# Side-chain swaps in a minibinder against a YciI family protein

A tryptophan in a loop near the C-terminus marks the site on the target, a YciI family protein from Micrococcaceae. Beside it lie strands with hydrophobic side chains, bordered by lysines and arginines. The binder is a helical miniprotein of 80 residues. All structures and outcomes here are computed predictions, and binding has not been measured.

Target sequence: MFVVSITYTSPGELVASHRPAHVEWLKAAFARGSLDLAGSKSTKDRGLLLTTHSDRESLEAELDQDPYRIHNVATHTITEFDATMTSRRWPRPDSVQ

Starting binder: SSELMKELLEEMKSFVINDMDVDSMSPEEIQETYSFFEYLVNKAKDKPEVLQETLNDLKNAESPEEKLIAILFLKVDALN

Predicted complex (target, then binder):
Amino acid sequence: MFVVSITYTSPGELVASHRPAHVEWLKAAFARGSLDLAGSKSTKDRGLLLTTHSDRESLEAELDQDPYRIHNVATHTITEFDATMTSRRWPRPDSVQ
Amino acid sequence: SSELMKELLEEMKSFVINDMDVDSMSPEEIQETYSFFEYLVNKAKDKPEVLQETLNDLKNAESPEEKLIAILFLKVDALN
């Protein structure tokens, strides 16, 4: 598993113009089972993804399709997460019912 | 400070007991999680702004998911 932080690198209006496409990308990733969690800090230019990928290359290929990356309004920082410590211990995110 | 680190660690351990599925965890798994939290807090010992922000986020969180997000940001910031 990986933790991905999203750092916005463009003005808020430009980032906001790409948000609808980014949200559709997130929904597709949740539907594939690629994400366990997505969130942000309300006071920060940062988002966070908890991803289910088993290798970095498959994760990078999916992140390359994020509209924020395609339009160069954000960067991703990938941190490895030890699944043996967390897969049974962390609450799963609530899904849209 | 060492007081900030102790308070943060206490809040992170409370997350295990109150917000995780602790009944499905062995005592060894719980201790491993505590040891990992100690490791993260120690990795951030020279970043008091990271420690304070994490503590504030844990205290202000309105869901287990928001608490998990706060701990994951600590991991990113402590290791990068």
């Amino acid at each position: 598993m990986f933790v991905v932080s999203i750092t916005y690198t463009s003005p808020g209006e430009l980032v906001a113009s790409h948000r609808p496409a980014h949200v559709e990308w997130l929904k597709a990733a949740f539907a594939r089972g690629s994400l366990d969690l997505a969130g942000s800090k309300s006071t920060k230019d940062r988002g966070l993804l908890l991803t289910t990928h088993s290798d970095r290359e498959s994760l990078e290929a999916e992140l390359d399709q994020d509209p924020y990356r395609i339009h160069n309004v954000a960067t991703h920082t990938i941190t490895e997460f030890d699944a043996t410590m967390t897969s049974r211990r962390w609450p799963r995110p609530d899904s849209v019912q | 400070s060492s007081e900030l680190m102790k308070e943060l660690l206490e809040e992170m351990k409370s997350f295990v007991i109150n917000d995780m599925d602790v009944d499905s965890m062995s005592p060894e798994e719980i201790q491993e999680t505590y040891s990992f939290f100690e490791y993260l807090v120690n990795k951030a010992k020279d970043k008091p702004e990271v420690l304070q922000e994490t503590l504030n986020d844990l205290k202000n969180a309105e869901s287990p998911e928001e608490k998990l997000i706060a701990i994951l940001f600590l991991k990113v910031d402590a290791l990068n």

Binder helix 4 lies across the target strands, helices 1 and 2 meet the loop around target Trp90, and helix 3 offers acidic side chains to target Lys41 and Lys44. Each mutant is built on, and compared with, the working design, meaning the best so far. All swaps are in the binder.

## 1. p.Glu32Trp

Glu32, in helix 2, has no consistent partner on the target. Predicted affinity falls with tryptophan, and the starting design stays. The mutant cannot be placed reliably, so contacts offer no explanation.

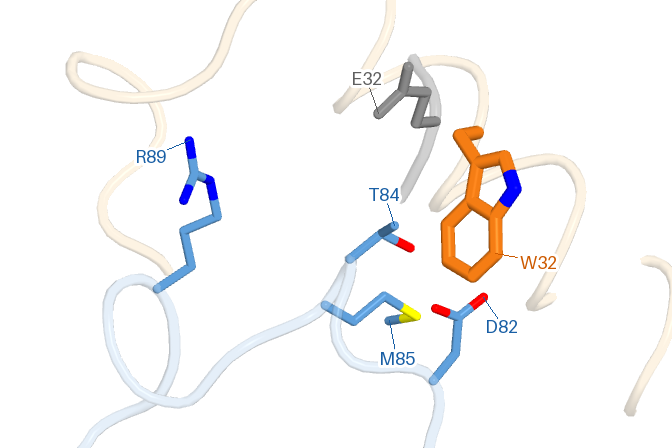
The p.Glu32Trp swap, with the old side chain gray, the new one orange, and target Asp82, Thr84, Met85 and Arg89 blue. Dashes in these pictures mark polar contacts in a single prediction; the text follows the consensus of the predictions, so the two can differ.

## 2. p.Asp77Phe

Asp77, in helix 4, forms a salt bridge with target Arg46. The swap brings a large predicted loss and is dropped. No dependable binding mode emerges, plausibly because phenylalanine adds bulk while removing the arginine's charge partner.

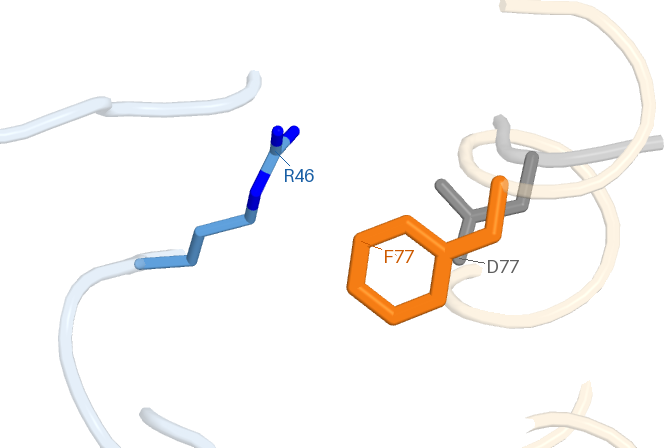
The p.Asp77Phe swap beside target Arg46.

## 3. p.Met25Gly/p.Glu53Val

Loop residue Met25 rests against target Arg89, while Glu53 in helix 3 pairs with target Lys41 and Lys44. Predicted binding is reduced, and neither swap is kept. The binder's position becomes uncertain; lost packing, lost charge pairing or a more flexible loop could each contribute.

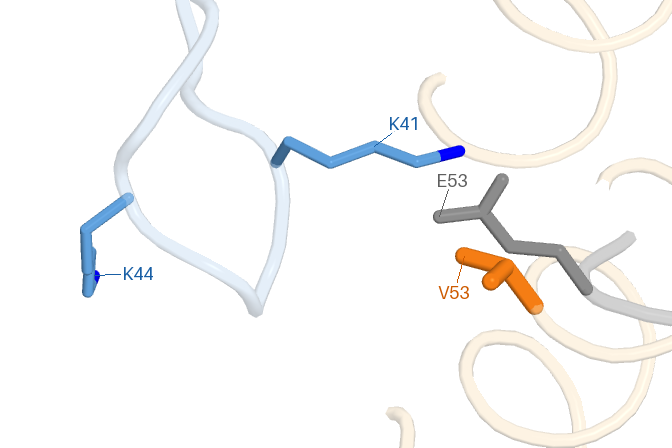
The p.Glu53Val swap with target Lys41 and Lys44.

## 4. p.Ser24Glu/p.Glu29Arg/p.Phe36Leu

Loop residue Ser24 grazes target Arg88. In helix 2, Glu29 forms a salt bridge with target Arg89, and Phe36 lies against target Met85. The modelled interface improves, making this the working design.

Glu24 has no stable contact, Arg29 only brushes target Ala83, Thr84 and Ser87, and Leu36 still meets target Met85. Elsewhere, binder Asp57 gains a hydrogen bond to target Ser42 and binder Glu65 reaches target Pro91, while binder Met20 and Met25 leave target Arg89. The benefit may be indirect, and no single swap can be credited.

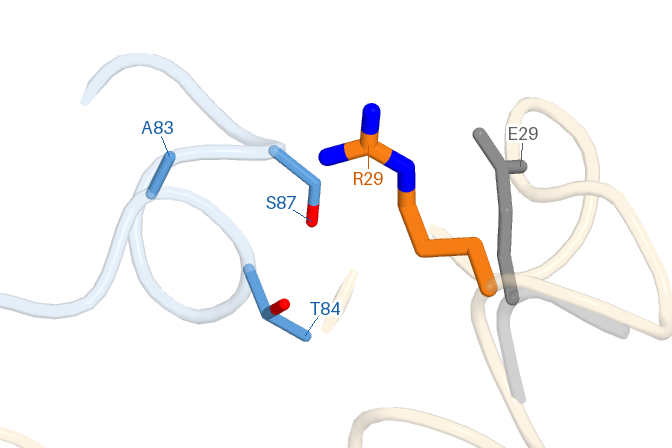
The p.Glu29Arg swap near target Ala83, Thr84 and Ser87, with the old binder laid onto the new pose.

## 5. p.Lys75Val

Lys75, in helix 4, touches target Thr79 and Phe81 and hydrogen-bonds to the backbone of target Glu80. Predicted affinity rises, and valine is carried forward.

Val75 sits against target Phe81, and the binder shifts. Binder Leu36 now reaches that ring too, binder Leu72 trades it for target Leu50, and binder Arg29 meets target Arg88. A short nonpolar side chain probably lets the helices settle differently on this hydrophobic patch, outweighing the lost hydrogen bond.

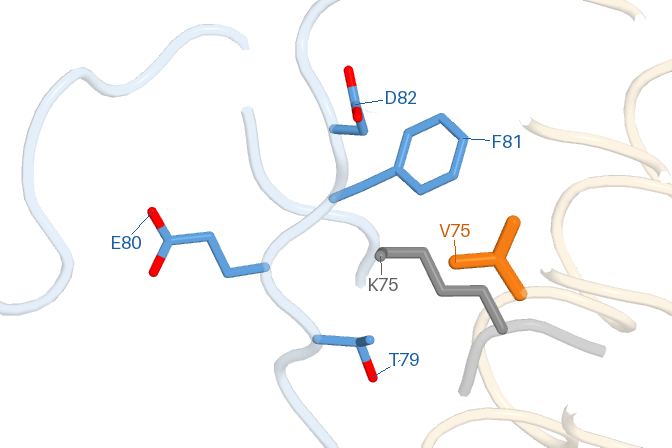
The p.Lys75Val swap with target Thr79, Glu80, Phe81 and Asp82.

## 6. p.Arg29Glu/p.Leu36Phe

Both swaps restore starting residues. Arg29 currently contacts target Ser87 and Arg88, and Leu36 contacts target Phe81 and Met85. The result is a predicted gain, and both are kept alongside binder Glu24 and Val75.

Glu29 forms salt bridges with target Arg88 and Arg89, and Phe36 nestles among target Phe81, Ala83 and Trp90. Binder Met20 meets target Arg89 and Trp90, and the backbone of binder Glu24 hydrogen-bonds to target Arg89. Complementary charge and aromatic packing are both plausible causes. The reversal shows that a swap carried in with a group need not be the best choice later.

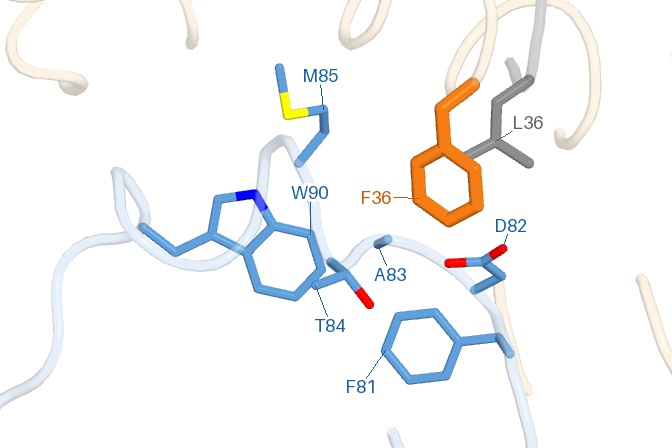
The p.Leu36Phe swap among target Phe81, Ala83, Met85 and Trp90.

## 7. p.Phe36Trp/p.Phe73Tyr

Phe36 touches target Phe81, Ala83 and Trp90, while Phe73 in helix 4 fits against target Ser40, Lys41, Arg46, Gly47 and Leu48. The modelled interface deteriorates sharply, and the pair is discarded.

Trp36 retains only target Phe81. Tyr73 hydrogen-bonds to the backbone of target Lys41 and Arg46 but loses target Ser40 and Gly47. Either larger ring may fit poorly, and the new hydrogen bonds apparently do not compensate.

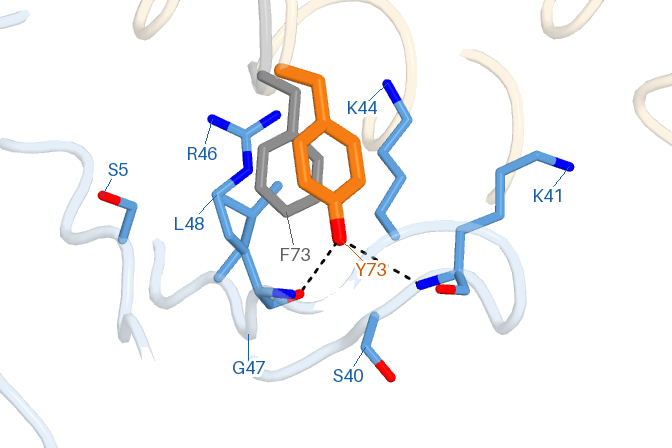
The p.Phe73Tyr swap with target Ser40, Lys41, Arg46, Gly47 and Leu48.

## 8. p.Glu32Tyr/p.Phe73Tyr

Glu32 now lies against target Met85, and Phe73 occupies its niche by target Gly47. Predicted affinity falls steeply, so the working design stands.

Tyr32 keeps target Met85 and adds a hydrogen bond to the backbone of target Asp82. Tyr73 bonds to the backbone of target Arg46 but again loses target Ser40 and Gly47. This repetition suggests that its hydroxyl displaces the ring, although neither mutant isolates that swap.

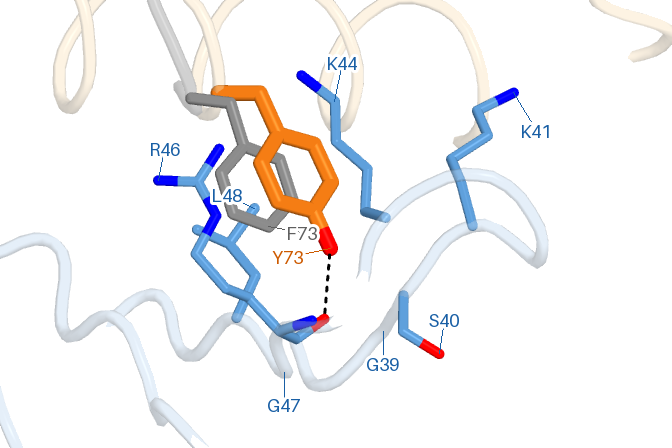
The p.Phe73Tyr swap with target Gly39, Ser40, Lys41, Lys44, Arg46, Gly47 and Leu48.

## 9. p.Pro27Lys/p.Glu32Trp

In helix 2, Pro27 makes no lasting target contact, and Glu32 touches target Met85. Predicted binding is improved, and both swaps enter the working design.

Lys27 stays off the interface, while Trp32 spreads over target Asp82, Ala83 and Met85. The broad indole plausibly covers more of this loop. Because the same swap alone is unfavorable in mutant 1, any benefit seems to depend on Lys27 or on the intervening changes.

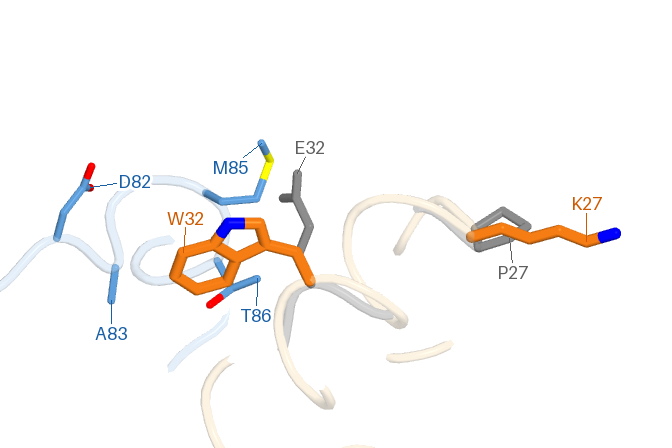
The p.Pro27Lys/p.Glu32Trp swaps with target Asp82, Ala83, Met85 and Thr86.

## 10. p.Asp19Asn/p.Phe36Ile/p.Leu68Ala

Asp19 in helix 1 skims target Pro91, Phe36 contacts target Phe81 and Ala83, and Leu68 in helix 4 spans target Leu37, Trp90 and Pro91. A large predicted loss follows, and the swaps are dropped.

Asn19 and Ile36 keep their predecessors' partners, but Ala68 no longer reaches target Leu37, and binder Trp32 loses target Asp82 and Ala83. A cavity left by alanine is a reasonable, though untested, explanation.

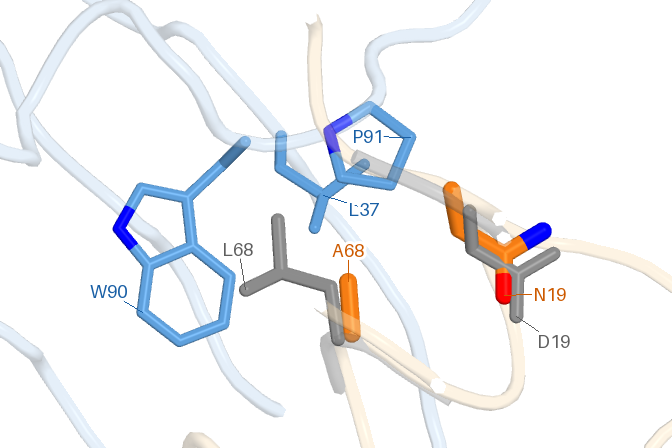
The p.Asp19Asn/p.Leu68Ala swaps with target Leu37, Trp90 and Pro91.

## 11. p.Asp21Ser/p.Phe73His/p.Asp77Glu

Loop residue Asp21 lightly touches target Arg89, Phe73 lies against target Lys41 and Arg46 through Leu48, and Asp77 pairs with target Arg46. Predicted binding is greatly reduced, and nothing is retained. The complex is too uncertain to assign contacts. Histidine may be too polar for the niche, or glutamate too long for the original salt bridge geometry.

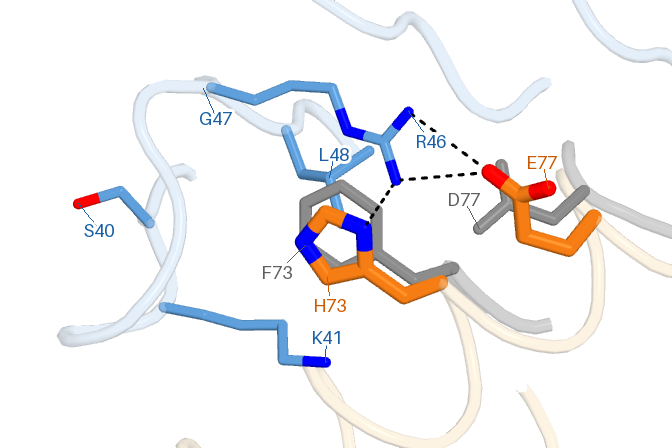
The p.Phe73His/p.Asp77Glu swaps with target Ser40, Lys41, Arg46, Gly47 and Leu48.

## 12. p.Glu24Lys/p.Trp32Ser/p.Leu58Ile

Glu24 bonds through its backbone to target Arg89, Trp32 covers target Asp82, Ala83 and Met85, and Leu58 in helix 3 has no regular target partner. Predicted affinity falls, leaving the working design in place.

Lys24 merely grazes target Arg89, Ser32 hardly reaches target Thr84, and Ile58 remains off the interface. Lost indole packing and a positive charge near the arginine are both likely costs.

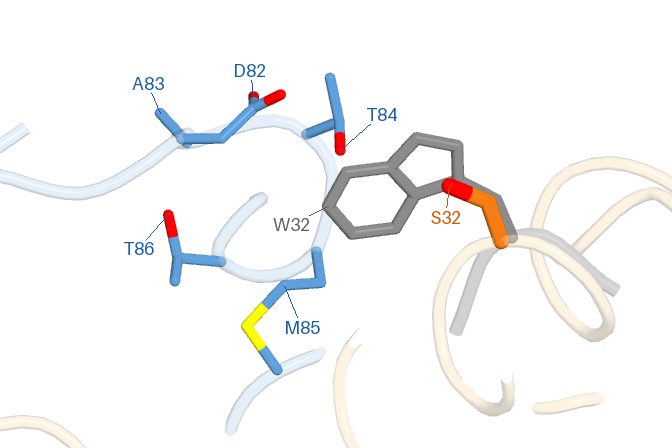
The p.Trp32Ser swap with target Asp82 through Thr86.

## 13. p.Pro64Ser

Pro64, early in helix 4, rests on target Pro91. With serine the modelled interface deteriorates markedly, so proline stays.

Ser64 still touches target Pro91, but binder Phe36 loses target Ala83 and binder Glu65 loses target Arg92. The local contact does not explain so large an effect; proline's rigidity may help position the helix.

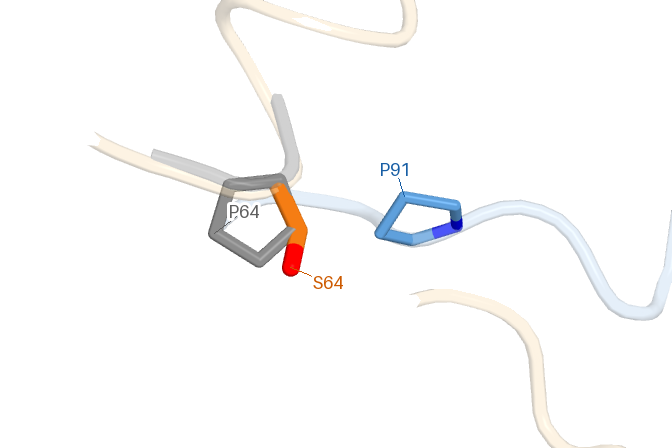
The p.Pro64Ser swap beside target Pro91.

## 14. p.Glu49Lys/p.Leu79Tyr

Glu49 in helix 3 has no persistent target contact, and binder Leu79 in helix 4 touches target Thr79. Predicted affinity rises, and the mutant becomes the working design.

Tyr79 keeps that contact and adds target Phe81. Lys49 finds no partner, and binder Glu53 loses its salt bridge with target Lys41. Added aromatic packing is the likelier cause, though the charge swap may contribute.

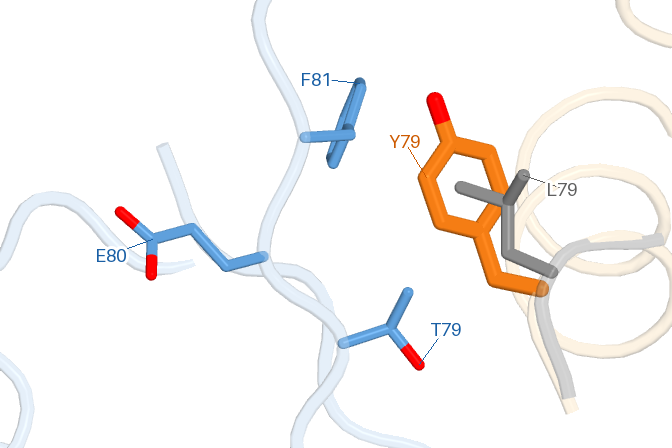
The p.Leu79Tyr swap with target Thr79, Glu80 and Phe81.

## 15. p.Glu65Pro/p.Phe73Ile

In helix 4, Glu65 lies along target Leu37, Arg92 and Pro93, and Phe73 fills the niche by target Gly47. The pair gives a large predicted loss and is rejected.

The binder shifts, with Pro65 only brushing target Pro91 through Pro93 and Ile73 holding just target Lys41 and Leu48. Proline probably lacks the reach of glutamate, and branched isoleucine may substitute poorly for a flat ring.

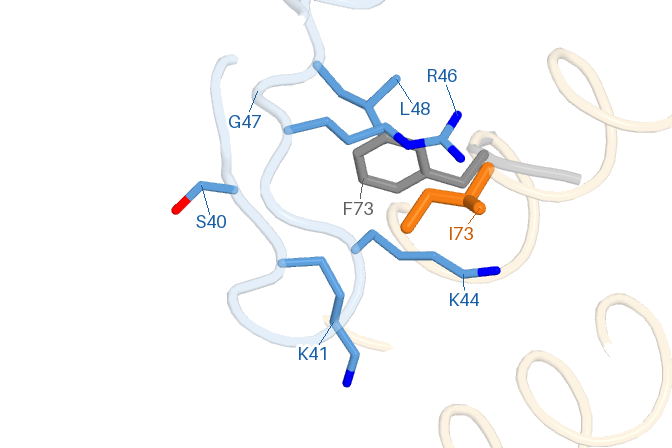
The p.Phe73Ile swap with target Ser40, Lys41, Arg46, Gly47 and Leu48.

## 16. p.Glu24Gln/p.Phe73Trp

Glu24 makes its backbone hydrogen bond to target Arg89, and Phe73 contacts target Ser40, Lys41 and Arg46 through Leu48. Predicted binding is reduced, and neither swap is kept.

Gln24 preserves the hydrogen bond. Trp73 retains most of the niche, exchanging target Ser40 for target Ser5, while binder Glu65 and Ile69 lose target Leu37 and Gly39, respectively. The larger ring may lift helix 4, and removing a negative charge near target Arg89 may also matter.

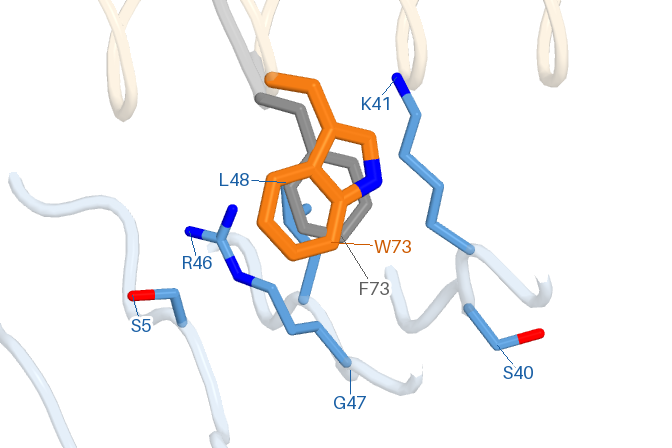
The p.Phe73Trp swap with target Ser5, Ser40, Lys41, Arg46, Gly47 and Leu48.

## Final design and target preferences

Mutant 14 is the best design overall, with a large predicted gain over the start. It carries p.Ser24Glu/p.Pro27Lys/p.Glu32Trp/p.Glu49Lys/p.Lys75Val/p.Leu79Tyr.

Final binder: SSELMKELLEEMKSFVINDMDVDEMSKEEIQWTYSFFEYLVNKAKDKPKVLQETLNDLKNAESPEEKLIAILFLVVDAYN

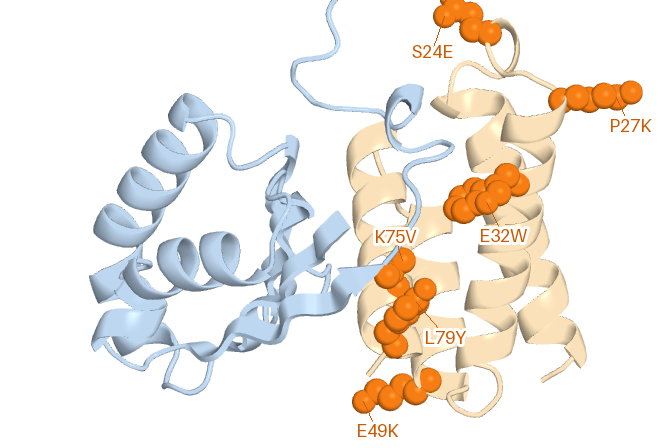
The final complex, with the target pale blue, the binder pale orange and side chains that differ from the start as orange spheres.

The predictions favor a hydrophobic face on binder helix 4, where Leu68, Ile69, Leu72 and Val76 cover the target strands and target Trp90. They favor phenylalanine at binder position 73, against target Gly47 and Leu48, and proline at position 64, against target Pro91. Target Phe81 is best served by a small nonpolar residue at binder position 75, with aromatics at 36 and 79. In this setting, tryptophan at binder position 32 suits the loop around target Met85. At the basic rim, acidic partners are preferred: binder Glu29, Asp57 and Asp77 pair with target Arg89, Lys41 and Arg46, respectively.

Single swaps argue against serine at binder position 64 and against trading binder Asp77 for a bulky nonpolar residue. Combined swaps argue, less directly, against replacing binder Phe73 with tyrosine, histidine, isoleucine or tryptophan, against shrinking binder Leu68 or Trp32, and against removing negative charge near the target's arginines.